# Mutating a nanobody against a hydrogenase expression/formation protein

The target was a hydrogenase expression/formation protein from Gammaproteobacteria.

Target sequence: MPSTLIRLMIEQQDYPVVDTTTLDDFLQAQPHSVLFFTGDPKKYPESDDVAVILPELAAHFAGRFRVAVVAREAEEALQQRFPFSSWPALVFLRGEHYLGAITRVQNWSDYLGEIERLLGAEALHLRGVGIPVIATGVVQG

Starting nanobody, numbered sequentially rather than by an antibody scheme: QVQLVETGGGLVQPGGSLRLSCTASGFTYVIEAMTWYRQAPGKQRELVAVIRFGRGFENYTDSVRGRFTISRDNTKNMVYLQMNSLKPEDTAVYYCNVIYSPSWGQGTQVTVSS

All structures and changes in binding described here came from prediction, not measurement.

## Variant 1: R52F

The nanobody's Arg52, in CDR2, formed salt bridges with the target's Asp48 and Asp49 and rested against Leu5 and Val52. Replacing it with phenylalanine was predicted to be very harmful, leaving no reliable binding pose. A broad, rigid ring probably fitted poorly beside the two carboxylates.

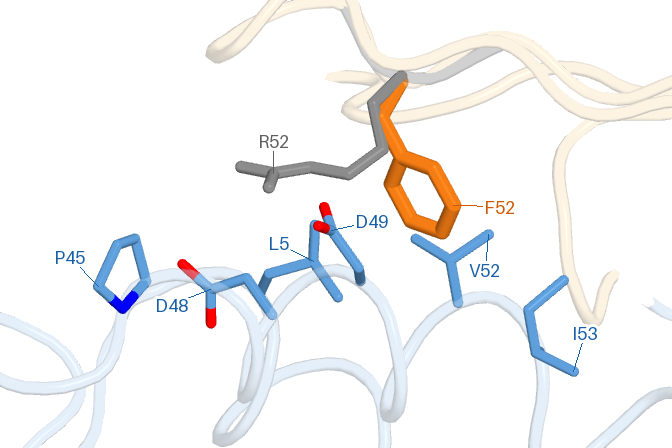
R52F overlaid on the earlier pose, with the old side chain gray, the new one orange and target residues, including Asp48, Asp49 and Val52, blue. These views use one predicted model apiece and draw its polar contacts as dashes; the discussion ignores those that don't recur across predictions.

## Variant 2: Y100F

In CDR3, Tyr100 lay against the target's Leu5, Leu8, Met9, Gln12 and Pro55 and hydrogen-bonded to the backbone of Ala51. With phenylalanine there, the modelled interface improved, and this became the best design so far. The ring kept its packing partners without the hydrogen bond, suggesting that this largely nonpolar patch did not repay the cost of burying a hydroxyl.

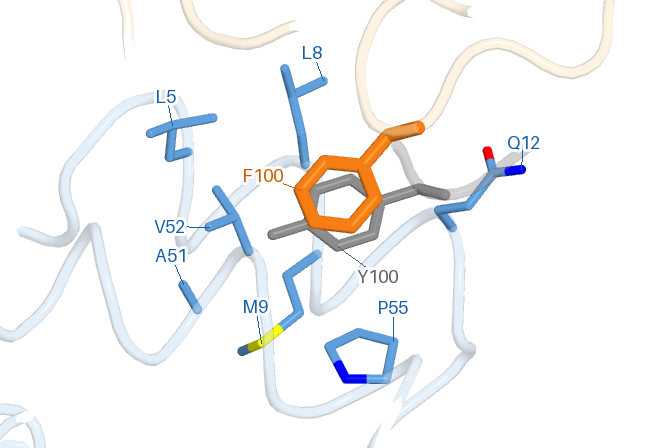
Y100F among target residues Leu5, Leu8, Met9, Gln12, Ala51 and Pro55.

## Variant 3: E32Q and F57R

Glu32 in CDR1 touched the target's Leu5, while Phe57 in CDR2 covered Asp49, Ile53 and Val105. When they became glutamine and arginine, the modelled interface deteriorated sharply. No dependable pose emerged. Putting a charge against Ile53 and Val105 may have been costly, but the two mutations could not be separated.

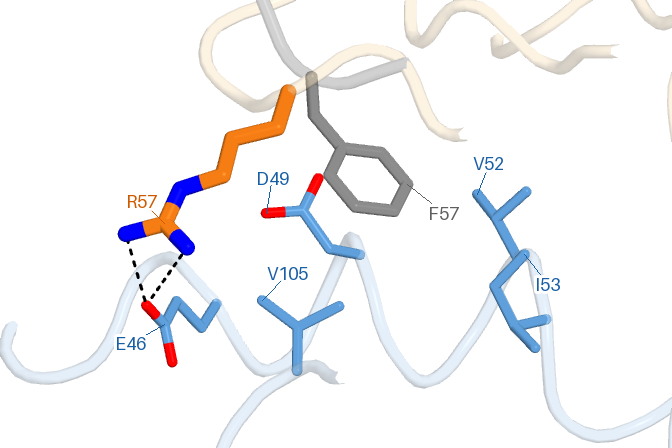
F57R near the target's Asp49, Ile53 and Val105.

## Variant 4: E58T

The nanobody's Glu58, also in CDR2, had no persistent contact with the target. Threonine was predicted to be harmless but no better, and was not kept. It made no steady contact either, which probably explains the indifference.

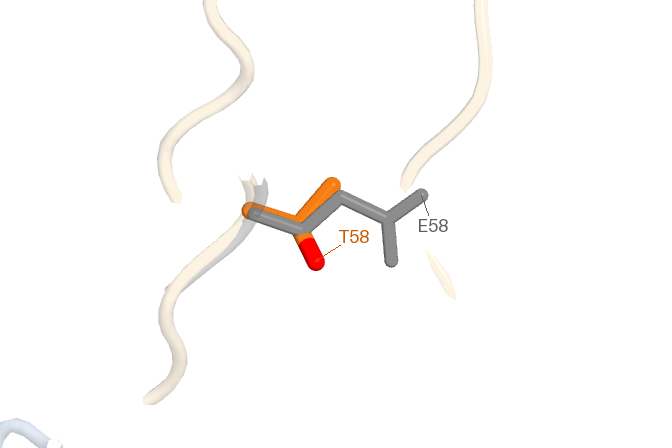
E58T, with no target residue close enough to draw.

## Variant 5: V30P

Val30 in CDR1 did not engage the target. Changing it to proline left the modelled interface essentially unchanged, so valine stayed. Proline also remained clear of the target, and the loop apparently tolerated its restricted backbone.

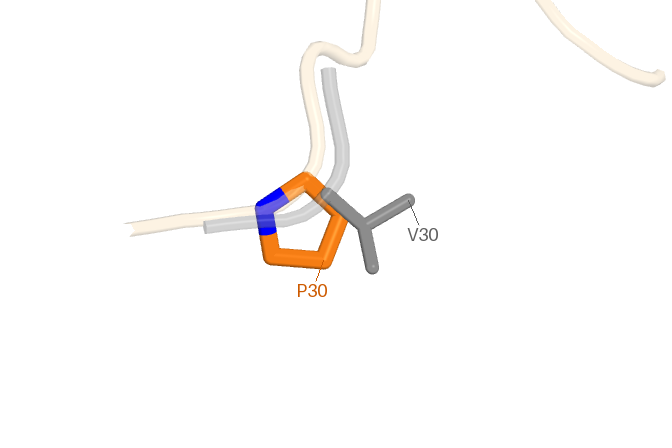
V30P, with no target residue near enough to show.

## Variant 6: F57K and F100Y

Lysine replaced Phe57, which met the target's Asp49, Ile53 and Val105, and tyrosine returned in place of Phe100, on the patch around Leu8 and Met9. The pair was predicted to be very harmful. Lys57 lost Ile53, while Tyr100 regained the hydrogen bond to Ala51 but lost Pro55. Poorer nonpolar packing at both sites could have contributed, in unknown shares.

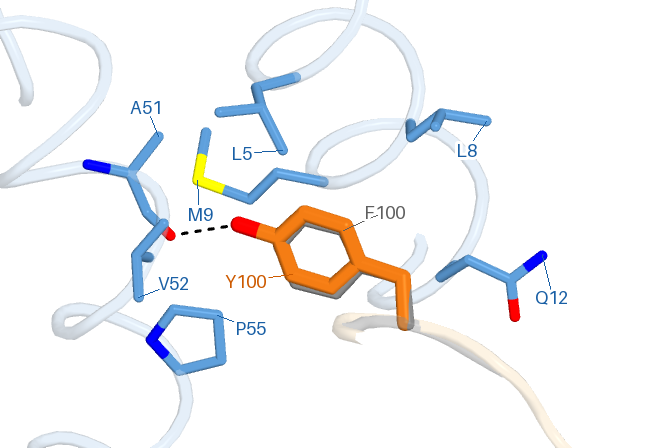
F100Y beside the target's Leu8, Met9, Ala51 and Pro55.

## Variant 7: R52T

In the best design so far, Arg52 paired with the target's Asp49 and touched Leu5, Asp48 and Val52. Shortening it to threonine was predicted to be neutral, and arginine was retained. Thr52 touched only Val52, while the nanobody's Asn59 gained contact with the target's Trp108. The salt bridge seemed dispensable, perhaps because exposed ion pairs gain little over separate solvation.

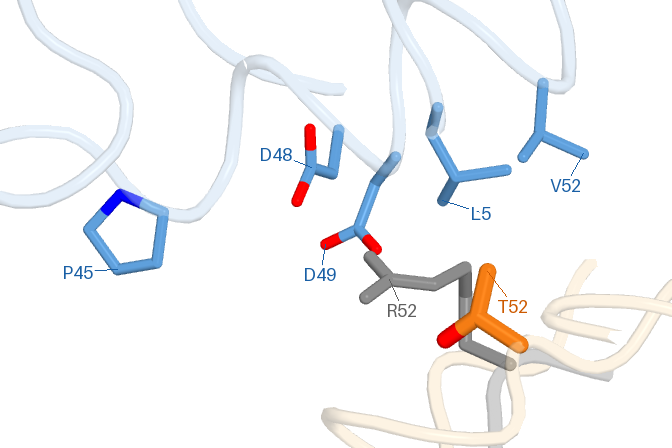
R52T with target residues Leu5, Asp48, Asp49 and Val52.

## Variant 8: E32L and F57G

Glu32, next to the target's Leu5, became leucine, and Phe57, over Asp49, Ile53 and Val105, became glycine. The modelled interface deteriorated badly, with no credible pose remaining. Glycine would remove the ring's packing and loosen CDR2, although leucine may also have been responsible.

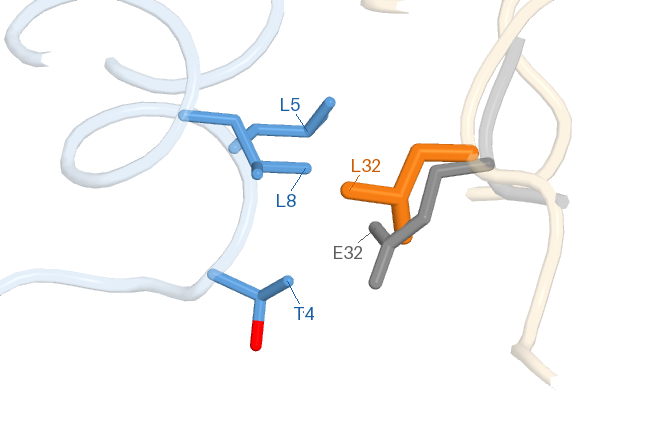
E32L overlaid on the earlier pose, near the target's Thr4, Leu5 and Leu8.

## Variant 9: T28P and I99A

Thr28 in CDR1, which had no stable target contact, became proline, and Ile99 in CDR3, which leaned on the target's Val52, became alanine. Together they were predicted to be helpful, and both joined Y100F in the best design so far.

Pro28 made no steady contact and Ala99 only grazed Leu5. However, the nanobody's Ala33 now reached the target's Val52, and its Val50 reached Ile53. Meanwhile Arg52 lost the target's Val52, and Glu32 came near the like-charged Asp48. A smaller residue 99 may have let the surfaces settle together, or proline may have steadied CDR1; neither was tested alone.

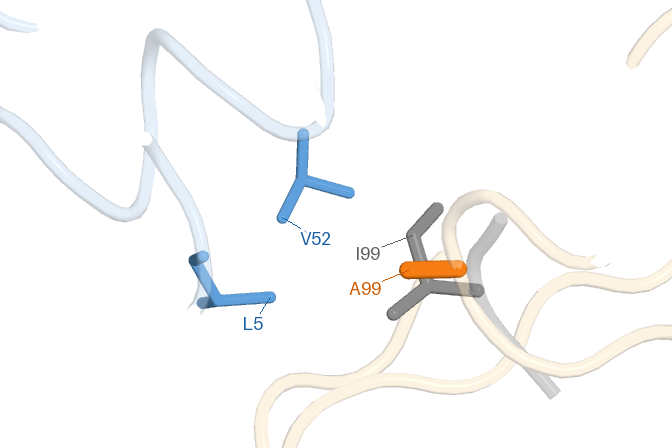
I99A beside the target's Leu5 and Val52.

## Variant 10: V30P

Val30, still out of contact with the target, was changed to proline in the updated design. The mutation was predicted to be harmless, with no gain, and was left out. Pro30 again found no partner, consistent with a position outside the interface.

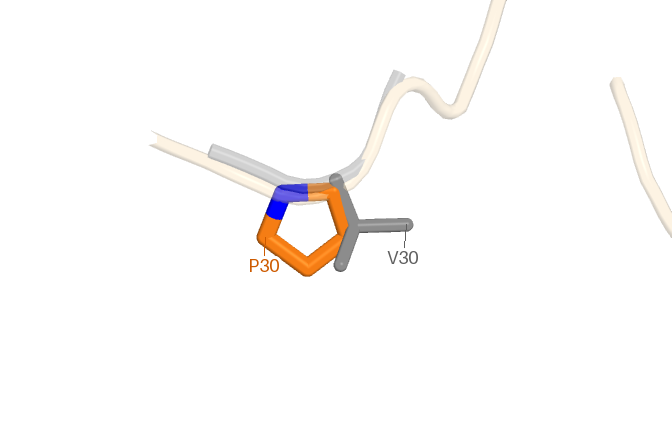
V30P, with no target residue within drawing range.

## Variant 11: R52Y and N59G

Tyrosine replaced Arg52, which met the target's Leu5, Asp48 and Asp49. Glycine replaced Asn59 in CDR2, which touched Ile53, Asn107 and Trp108 and hydrogen-bonded to the backbone of Gln106 and Trp108. The combination was predicted to be severely harmful, and no trustworthy pose was found. Either crowding by the ring or loss of asparagine's hydrogen bonds could have been the cause.

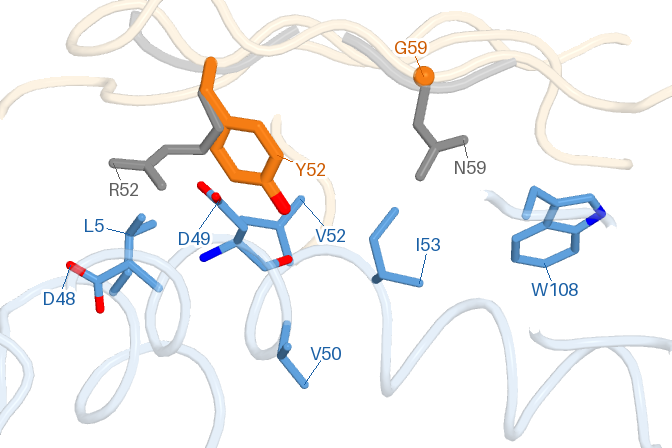
R52Y and N59G overlaid on the earlier pose, with the target's Asp48, Asp49, Ile53 and Trp108.

## Variant 12: F100Y

Phe100 now nestled among the target's Leu5, Leu8, Met9, Gln12, Val52 and Pro55. On restoring tyrosine alone, the modelled interface deteriorated. Tyr100 hydrogen-bonded to the backbone of Ala51 and Val52 but no longer packed against Val52, and the nanobody's Val50 lost Ile53. As in variant 2, the hydroxyl seemed to cost more than its hydrogen bonds returned.

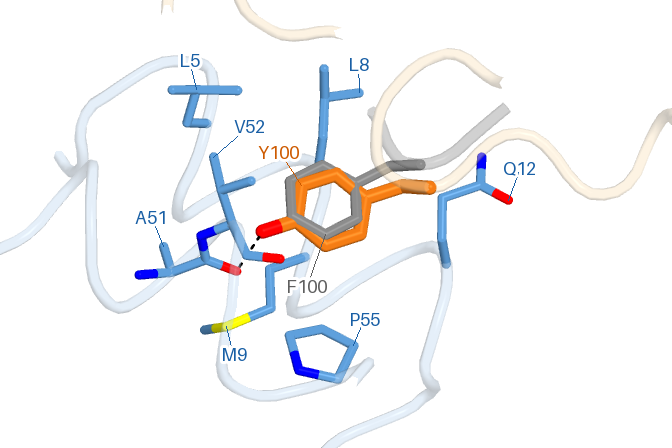
F100Y among the target's Leu5, Leu8, Met9, Ala51, Val52 and Pro55.

## Variant 13: R52K

Arg52, salt-bridged to the target's Asp49 and touching Leu5 and Asp48, was exchanged for lysine. This was predicted to be harmful. Lys52 kept Leu5 and Asp48 but formed no salt bridge, and the nanobody's Val50 and Arg55 lost packing against Ile53 and Asp49, respectively. Since threonine had shed the bridge without penalty, the problem may have been carrying a long, charged side chain without pairing it.

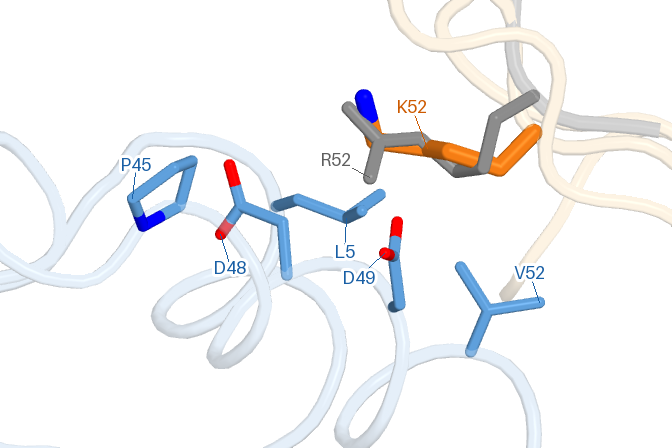
R52K near the target's Leu5, Asp48 and Asp49.

## Variant 14: R52Y

Tyrosine alone now took the place of Arg52 beside the target's Leu5, Asp48 and Asp49. The modelled interface deteriorated drastically and no convincing pose survived. This mutation was thus sufficient for a failure like that of variant 11, leaving the effect of N59G unknown. Together with R52F, it suggested too little room for an aromatic ring.

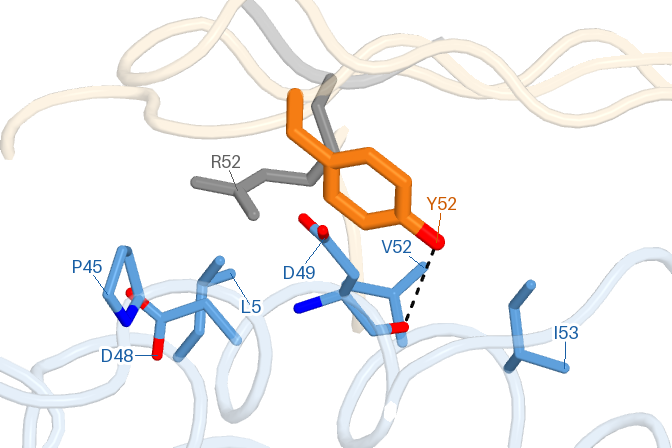
R52Y with target residues Leu5, Asp48, Asp49, Val52 and Ile53.

## Variant 15: F57R

Phe57, lying across the target's Asp49, Ile53 and Val105, was changed to arginine on its own. The mutation was predicted to be harmful. Arg57 kept Val105 and hydrogen-bonded to Asn107, but left Ile53 and Asp49 despite the latter's opposite charge. The new polar contact apparently could not replace the ring's broad packing.

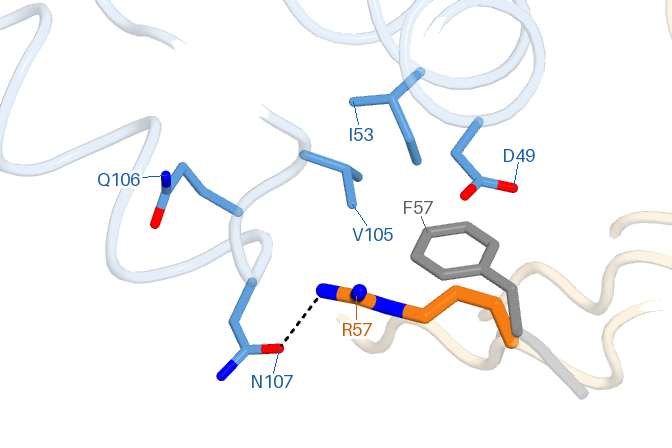
F57R near the target's Asp49, Ile53, Val105 and Asn107.

## Variant 16: R52T

Arg52, still engaging the target's Leu5, Asp48 and Asp49, was changed to threonine, now alongside Pro28 and Ala99. The modelled interface improved, and the mutation was kept.

Thr52 hydrogen-bonded to Asp49 and packed against it and the target's Val52. The nanobody's Glu32, Arg55 and Ala99 gained Thr4, Glu46 and Val52, respectively, while Phe57 lost Ile53 and Arg55 lost packing against Asp49 but remained salt-bridged to it. Threonine's hydroxyl and methyl plausibly suited this boundary between acidic and nonpolar surface. The hydrogen bond was absent in variant 7, so the benefit probably depended on the fit established by T28P and I99A.

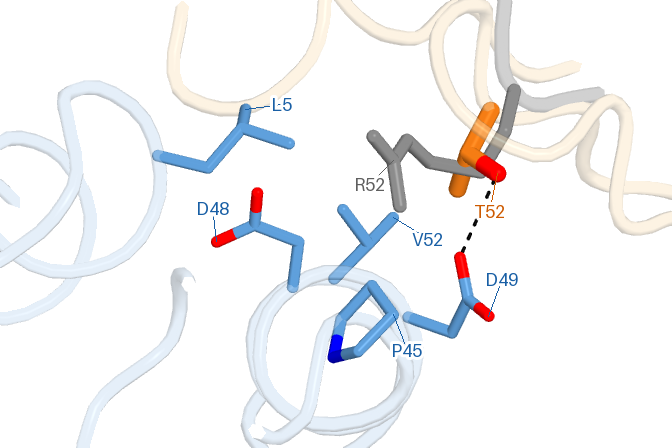
R52T beside the target's Asp48, Asp49 and Val52.

## The final design

Variant 16 was the best overall, carrying T28P, R52T, I99A and Y100F. Its interface was predicted with confidence and was far better in the model than the starting one.

Final sequence: QVQLVETGGGLVQPGGSLRLSCTASGFPYVIEAMTWYRQAPGKQRELVAVITFGRGFENYTDSVRGRFTISRDNTKNMVYLQMNSLKPEDTAVYYCNVAFSPSWGQGTQVTVSS

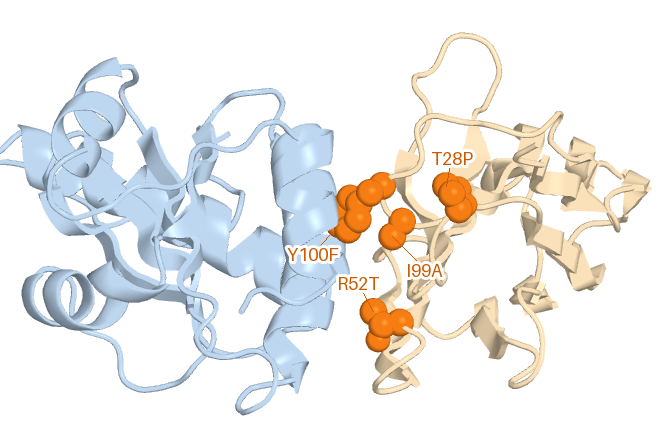
The whole final complex, with the target pale blue, the nanobody pale orange and side chains differing from the start as orange spheres.

## What this target wants from a binder

The predictions favored phenylalanine at nanobody position 100, against the target's helical Leu5, Leu8, Met9 and Gln12, and kept phenylalanine at 57, over Asp49 and Val105. At 52 they favored small, polar threonine between the target's Asp49 and Val52, but only once Pro28 and Ala99, which helped as a pair, were present.

Other modelled contacts were never tested individually. The nanobody's Ala33 and Val50 supplied compact nonpolar packing on the target's Val52, Arg55 paired with Asp49, and Asn59 hydrogen-bonded to the backbone of Gln106 and Trp108. From the framework, Tyr37 bonded to Glu56, Leu47 and Thr61 met Trp108, and Asp62 and Arg65 bonded to Ser109.

The predictions disfavored aromatic rings or lysine at nanobody position 52, tyrosine at 100 and arginine at 57. Lysine or glycine at 57, and mutations at 32, appeared only in harmful pairs, while those at 30 and 58 made little difference. Overall, the models favored close-fitting side chains over added hydrogen bonds or positive charge that came at the expense of packing.